# Changing a minibinder against a HEPN domain protein

The binder covers a mostly helical surface of a HEPN domain-containing protein from Pseudomonadota, where arginines lie among nonpolar side chains. It is a 67-residue minibinder that meets this surface with two helices.

Target sequence: MSPDRYLDKARRALASARLLLEDGDTEGACNRAYYAMFDAAHAALLAGVPDFNTGSTKTHRGLIAALGRYLIVPGHLPDTLGRALNQVERVRLLADYTGEGIDACKARWAIQQAAEFLSQIEASISIDR

Starting binder: MSREERKREALKAIKELLKEVIKEYEEKIEKAEEEGASAEEIHKIEMEENREMDMLIAMLKQIKAEQ

A model of the two together, with the target as the first chain:
């Protein structure tokens, strides 16, 4: 799958997150926000790493490992992007596994993180192209 | 304590650990940033957290799958 296909998926997930929040589905909104970031990160890896294999990045830990190793640690992306991806995942995991809900403020925050993440990834890919 | 009560107490304990791990690592990363930690040092801390989170989530899934 190409970087552009992943960016399209990320944009659609982000749009879905906004619609879900408007509908009051705060957990769904946070889920879609996370997957927008997940797909954007794959776009960055595919665009920035020759012959990148997504086999190891089907999990959050695998994705963070690859993002750090190939893009953040070498200085191609700021470490705040890895931080944001982890922070949104933590909110999602807490809601899923503790039964504690996500309020609208936290869901809106997650969407904002995903939007900024996607914007920075898009800018990074545009500069290198 | 019955088997069912032990299961409920184990789930509760792991859920509390999950919240504690998240909080501890958020503080650890914030402190490392204030002290000028490199991107590599921050990444290493995040990988440690991700590993601990995965272990706790796996334990939760295993306990919930047991009937």
């Amino acid at each position: 799958m190409s970087p552009d296909r992943y960016l399209d998926k990320a944009r659609r997930a982000l749009a879905s997150a906004r619609l879900l929040l408007e509908d009051g589905d705060t957990e769904g909104a946070c889920n879609r926000a996370y997957y927008a970031m997940f797909d954007a990160a794959h776009a960055a890896l595919l665009a920035g790493v020759p012959d990148f294999n997504t086999g190891s990045t089907k999990t959050h830990r695998g994705l963070i490992a690859a993002l750090g190793r190939y893009l953040i640690v070498p200085g191609h992306l700021p470490d705040t992007l890895g931080r944001a991806l982890n922070q949104v995942e933590r909110v999602r995991l807490l809601a899923d596994y503790t039964g504690e809900g996500i309020d609208a403020c936290k869901a809106r925050w997650a969407i904002q993180q995903a939007a900024e993440f996607l914007s920075q990834i898009e800018a990074s890919i545009s500069i290198d192209r | 304590m019955s088997r069912e009560e032990r299961k409920r107490e184990a789930l509760k304990a792991i859920k509390e650990l999950l919240k504690e791990v998240i909080k501890e690592y958020e503080e650890k990363i914030e402190k490392a940033e204030e002290e000028g930690a490199s991107a590599e040092e921050i990444h290493k801390i995040e990988m440690e957290e991700n590993r601990e989170m995965d272990m706790l989530i796996a334990m939760l899934k295993q306990i919930k799958a047991e009937q």

All structures and effects described here come from computation, and none from experiment. Each variant is made from the best design so far and compared with it.

## K15Q and E30D

In the first helix, binder K15 rests against target Y97 and T98, while E30 has no lasting contact. What do K15Q and E30D do?

Prediction: The variant comes out ahead, and both changes are carried forward. Q15 adds a hydrogen bond to the target's Y97 backbone, and binder D30 and E26 form salt bridges with target R83. Either change could be responsible.

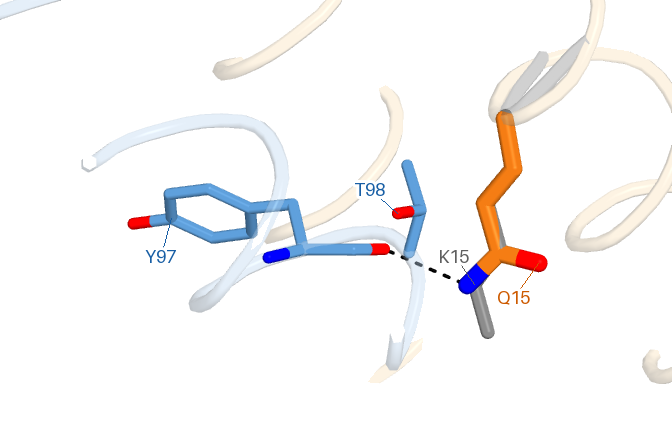
K15Q beside target Y97 and T98, with the old side chain gray, the new one orange and target residues blue. Here and below, any dashes link polar atoms that lie close in one sampled model; a bond that most other predictions lack is treated as absent in the text.

## I42T and D54P

In the second helix, binder I42 grazes target D79, and D54 forms a salt bridge with target R61. How do I42T and D54P fare?

Prediction: Binding is expected to be far weaker. T42 remains peripheral, while P54 loses the bridge. Proline probably also strains the helix.

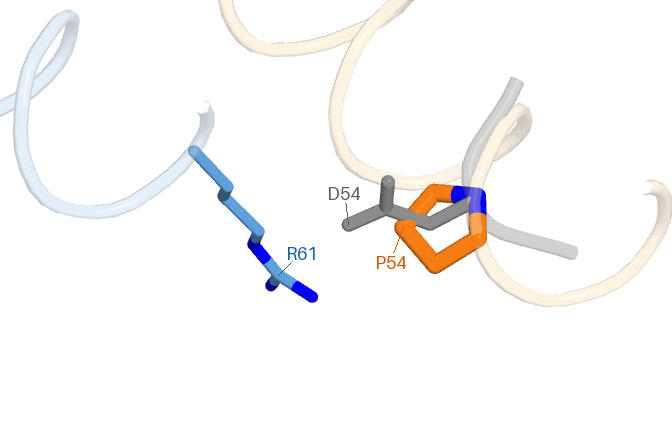
D54P beside target R61.

## K19L

Binder K19 lies against target T98. What follows from K19L?

Prediction: This variant falls behind. Leucine contacts target L94 instead. A long, positive side chain may be better suited here, near target E100.

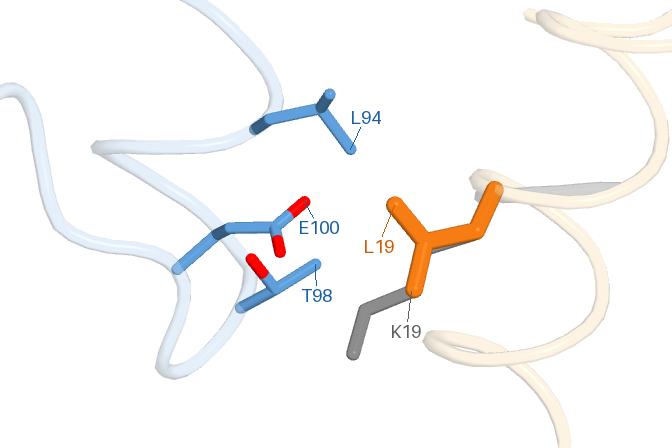
K19L with target L94, T98 and E100.

## Q15H and M47I

Binder Q15 hydrogen-bonds to the target's Y97 backbone, and M47 spans target R61, I64 and A65. What about Q15H with M47I?

Prediction: The pair is predicted to destabilize the complex greatly. H15 retains only target T98, and I47 only target A65. Both may lack the reach of the flexible residues they replace.

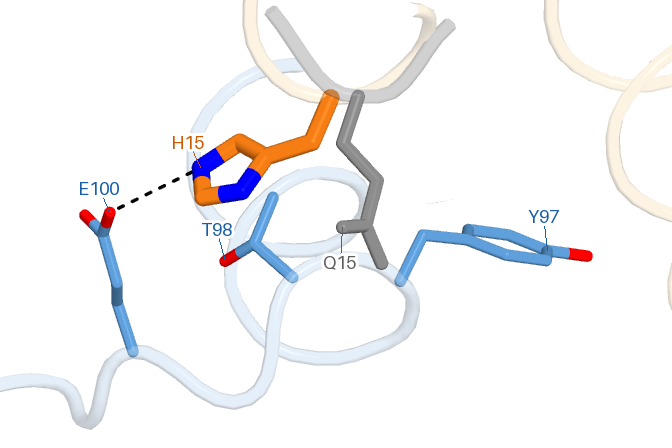
Q15H with target Y97, T98 and E100.

## H43V

Binder H43 sits on target I64, A65, G68 and V73. What is the effect of H43V?

Prediction: By the model, the variant is less likely to bind. Valine touches target G68, I72 and V73 but leaves I64 and A65, perhaps being too small to span the patch.

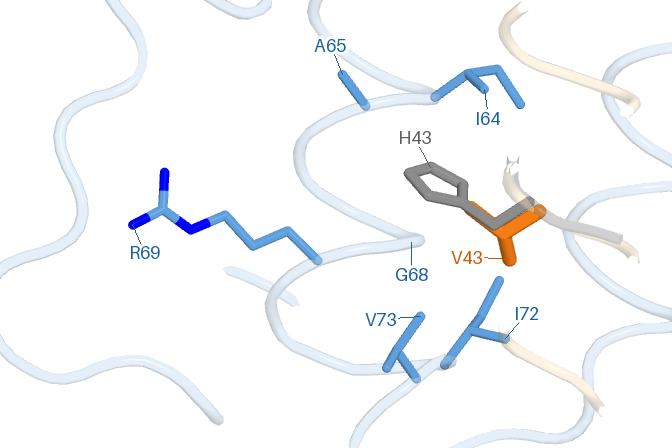
H43V among target I64, A65, G68, I72 and V73.

## L18Y and K64Y

Binder L18 contacts target L94, while binder K64 only brushes target D96 and Y97. What happens with L18Y and K64Y?

Prediction: The design comes out far behind. The tyrosines hydrogen-bond to the target backbone at R90 and Y97, but binder I22 loses target L94 and binder K19 loses target T98. The added bulk may displace these neighbors.

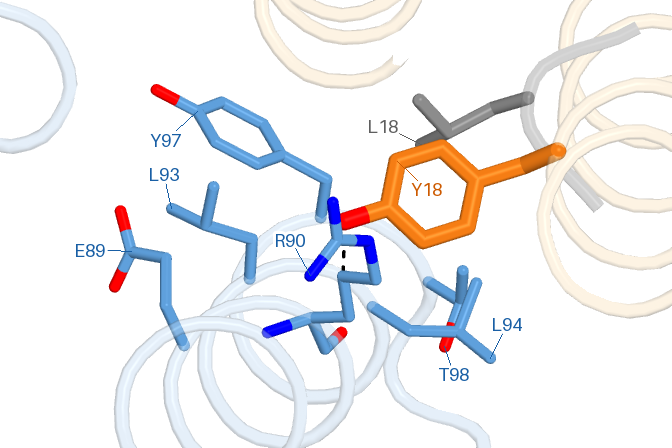
L18Y near target R90, L93 and L94.

## N50G

Binder N50 leans on target R61. Does removing its side chain with N50G matter?

Prediction: The change is predicted to be harmless, but brings no gain and is not kept. Glycine hardly reaches target R61 or R90, suggesting that asparagine contributes little in this design.

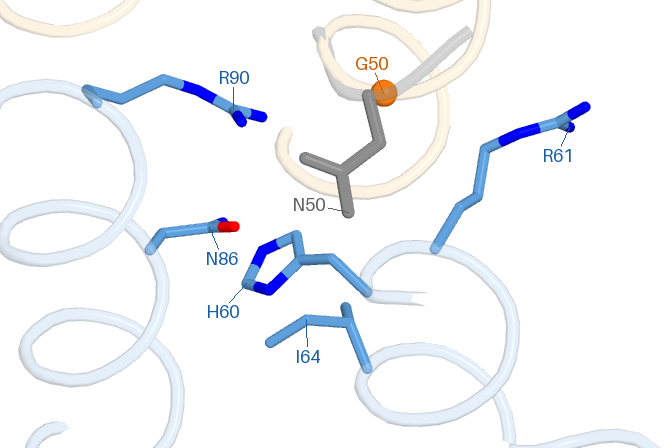
N50G near target R61, N86 and R90.

## M47N and D54E

Binder M47 covers target R61, I64 and A65, and D54 pairs with that same arginine. How does M47N with D54E compare?

Prediction: Modelled binding weakens. E54 preserves the salt bridge, whereas N47 scarcely meets target I64 and A65, so lost nonpolar packing is the likelier cause.

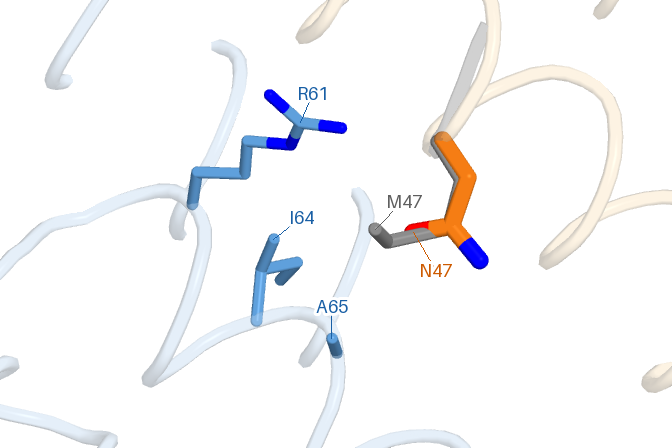
M47N with target R61, I64 and A65.

## H43N and N50D

Binder H43 contacts target I64, A65, G68 and V73, and N50 touches target R61. Where do H43N and N50D leave the design?

Prediction: It is much less likely to bind, by the model. D50 gains salt bridges to target R61 and R90, but N43 holds only target V73. The new charge pairs apparently cannot offset the lost packing, or carry a cost of their own.

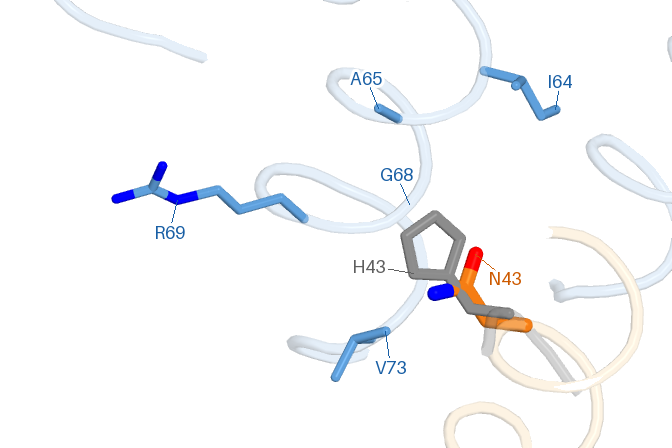
H43N with target I64, A65, G68 and V73.

## E49T and L60V

Binder E49 forms a salt bridge with target R90, and binder L60 rests on target Y97. What comes of E49T and L60V?

Prediction: Together they are predicted to be harmful. Both shorter residues still touch their partners, but the bridge disappears, which may explain the setback.

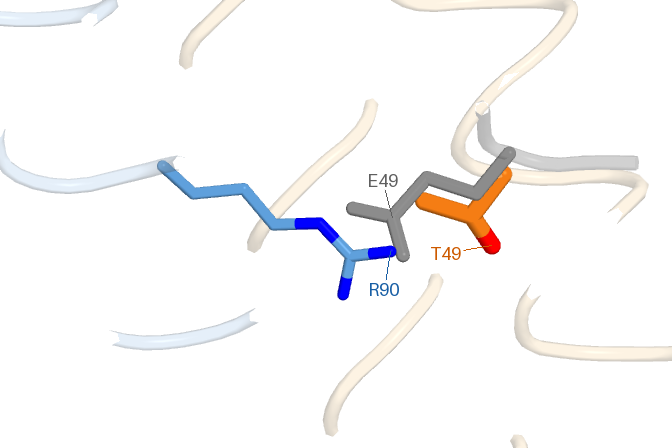
E49T beside target R90.

## E46V and D54F

Binder E46 hydrogen-bonds to the target's R83 backbone, while D54 pairs with target R61. What if E46V and D54F replace both acids?

Prediction: Much weaker binding is expected. V46 settles against target I64 and N86, but F54 makes little contact with target R61. As with D54P, the missing salt bridge is a plausible cause.

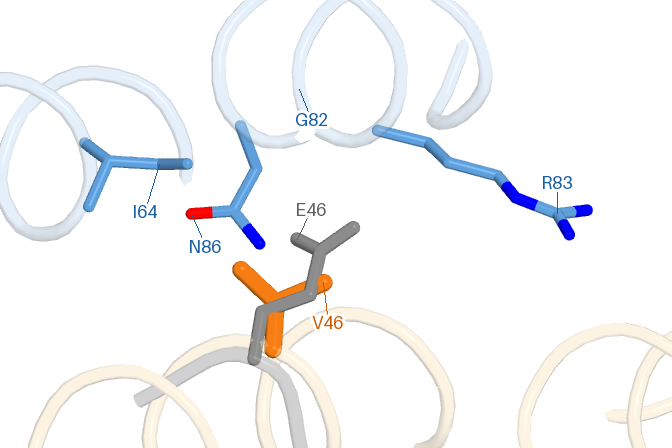
E46V with target I64, G82, R83 and N86.

## R51E

Binder R51 lies against target R61, another positive residue. What does reversing the charge with R51E do?

Prediction: The variant comes out level and is not kept. E51 only skims the arginine and forms no salt bridge, so charge here seems to matter little.

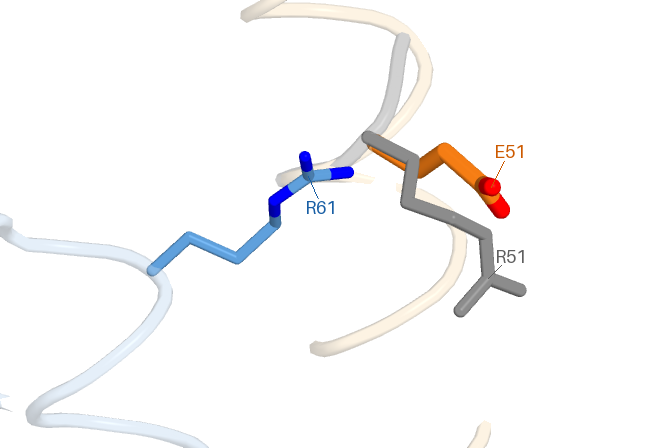
R51E beside target R61.

## Q15R and E26I

Binder Q15 contacts target Y97 and T98. Binder E26 bridges to target R83 and R90 and hydrogen-bonds to Q87. How do Q15R and E26I perform?

Prediction: The complex is predicted to be strongly destabilized. R15 keeps the glutamine's contacts, but I26 merely rests on target R90, and binder I29 and D30 lose target R83. Disruption of this polar network is the likelier explanation.

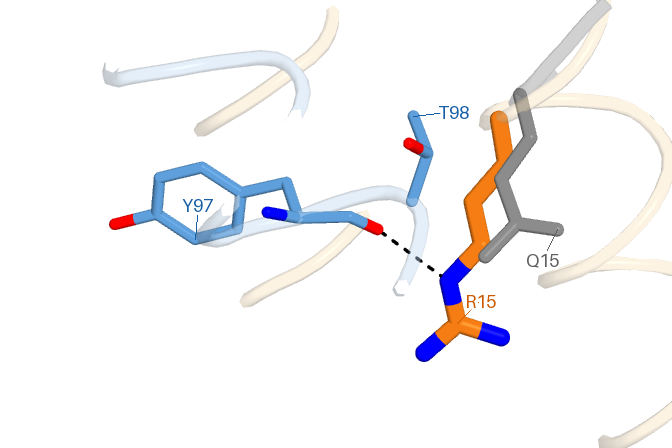
Q15R beside target Y97 and T98.

## K19R

Binder K19 touches target T98. Does K19R make a difference?

Prediction: Computed binding is about the same, and lysine stays. Arginine keeps that contact and adds a salt bridge to target E100, so the contacts alone do not explain the tie.

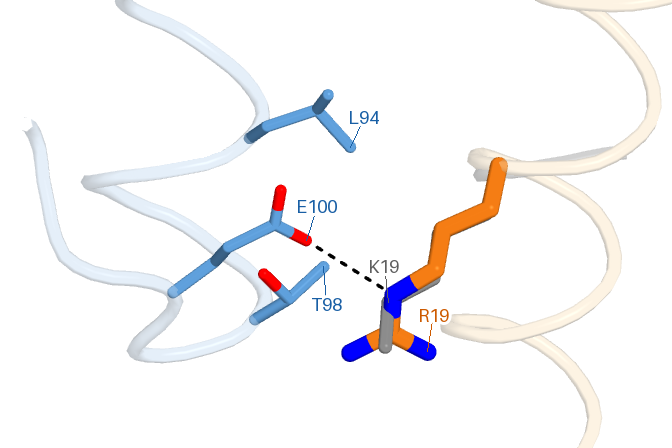
K19R with target L94, T98 and E100.

## E46K and N50T

Binder E46 bonds to the target's R83 backbone, and N50 meets target R61. What results from E46K with N50T?

Prediction: The pair comes out behind. T50 adds a hydrogen bond to target R90, while K46 trades the backbone bond for contact with target G82. Lysine may be unwelcome so near the target's arginines.

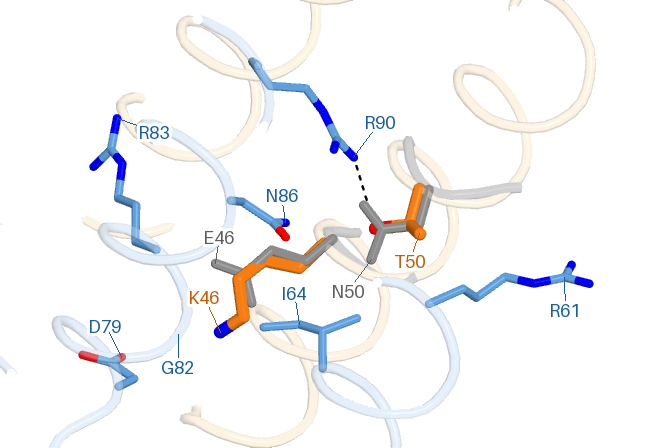
N50T and E46K with target R61, G82, R83 and R90.

## E46S and M47Q

Binder E46 reaches the target's R83 backbone, and M47 lies across target R61, I64 and A65. How do E46S and M47Q turn out?

Prediction: The variant is predicted to bind more weakly. S46 and Q47 make only glancing contact with target N86 and A65, respectively. A polar residue at 47 again seems a poor substitute for methionine.

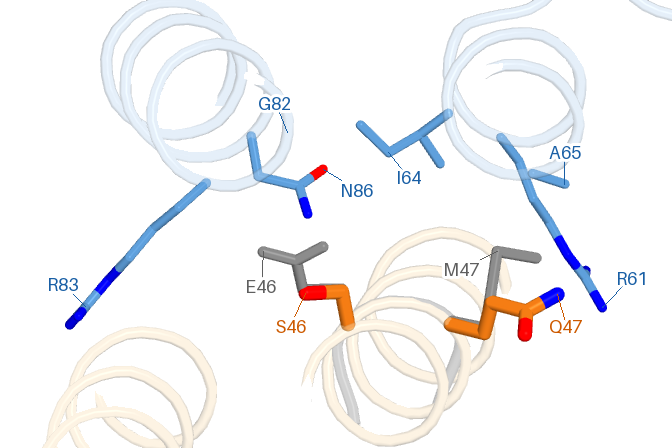
M47Q and E46S with target I64, A65, R83 and N86.

## L60Q

Binder L60 sits against the ring of target Y97. What does L60Q bring?

Prediction: The model finds it harmful. Glutamine still touches the ring, but its polar amide probably suits that surface less than leucine does.

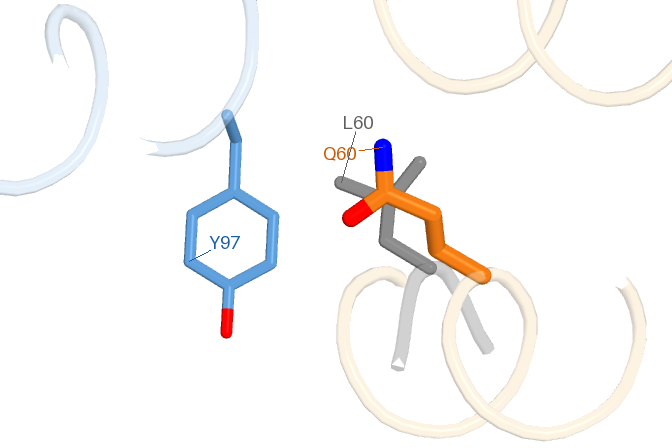
L60Q beside target Y97.

## E46I

Binder E46 makes a hydrogen bond to the backbone of target R83. How does E46I fare?

Prediction: The variant is predicted to bind more tightly, and the change is carried forward. Isoleucine fits against target I64, R83 and N86, suggesting that nonpolar packing is worth more here than the hydrogen bond. Valine made similar contacts, which points further to D54F as that earlier variant's problem.

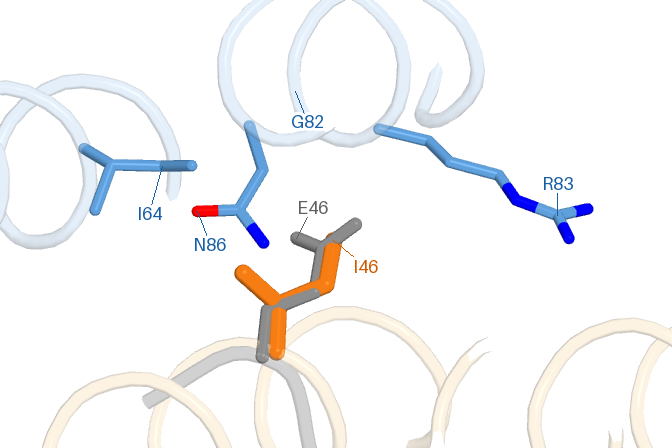
E46I with target I64, G82, R83 and N86.

## E26Y and E49T

Binder E26 now engages target R83 and Q87, and E49 engages target N86 and R90. What happens with E26Y and E49T?

Prediction: The variant falls far behind. Y26 lies on target Q87 and T49 hydrogen-bonds to target R90, but both salt bridges vanish, as does the one from binder D30 to target R83. Lost charge pairing is the probable cause.

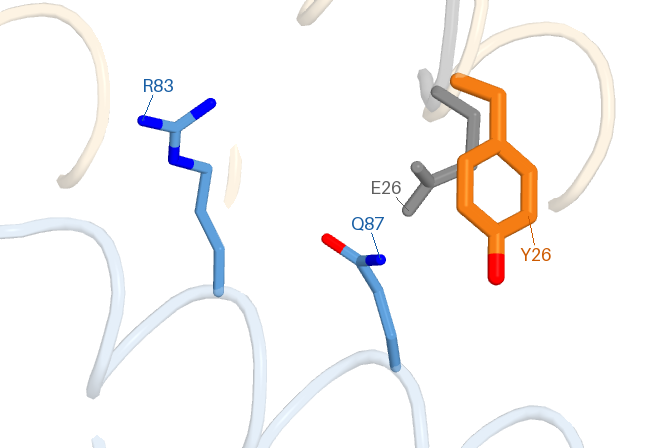
E26Y beside target R83 and Q87.

## K15Q, E30D and E46I together

The best design overall carries these three changes and is predicted to bind far more tightly than the start, with a confidently modelled interface.

Final binder: MSREERKREALKAIQELLKEVIKEYEEKIDKAEEEGASAEEIHKIIMEENREMDMLIAMLKQIKAEQ

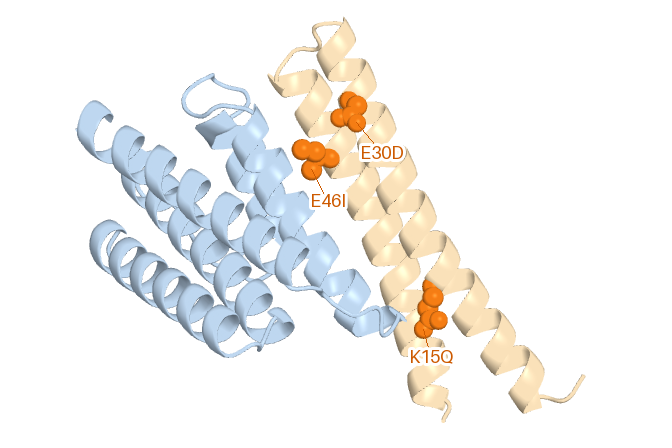
The final complex, with the target pale blue, the binder pale orange and the side chains changed by K15Q, E30D and E46I as orange spheres.

## What does this target want from a binder?

The predictions favor acids facing the target's arginines: binder E26 and D30 at R83, E49 at R90, and D54 at R61. This evidence comes from paired changes, so each residue's share is uncertain.

They also favor close packing, with binder I46 and M47 around target I64, a histidine at binder 43 across target A65, G68 and V73, and binder L18, I22 and L60 along target L93, L94 and Y97. Nearby, binder Q15 offers the target backbone a hydrogen bond, and position 19 suits lysine or arginine. Binder positions 50 and 51 appear more tolerant.

The models argue against removing the bridging acids, placing proline within a helix, shrinking H43, or making binder positions 47 and 60 polar. Extra hydrogen bonds or salt bridges seem a poor trade when existing packing is lost.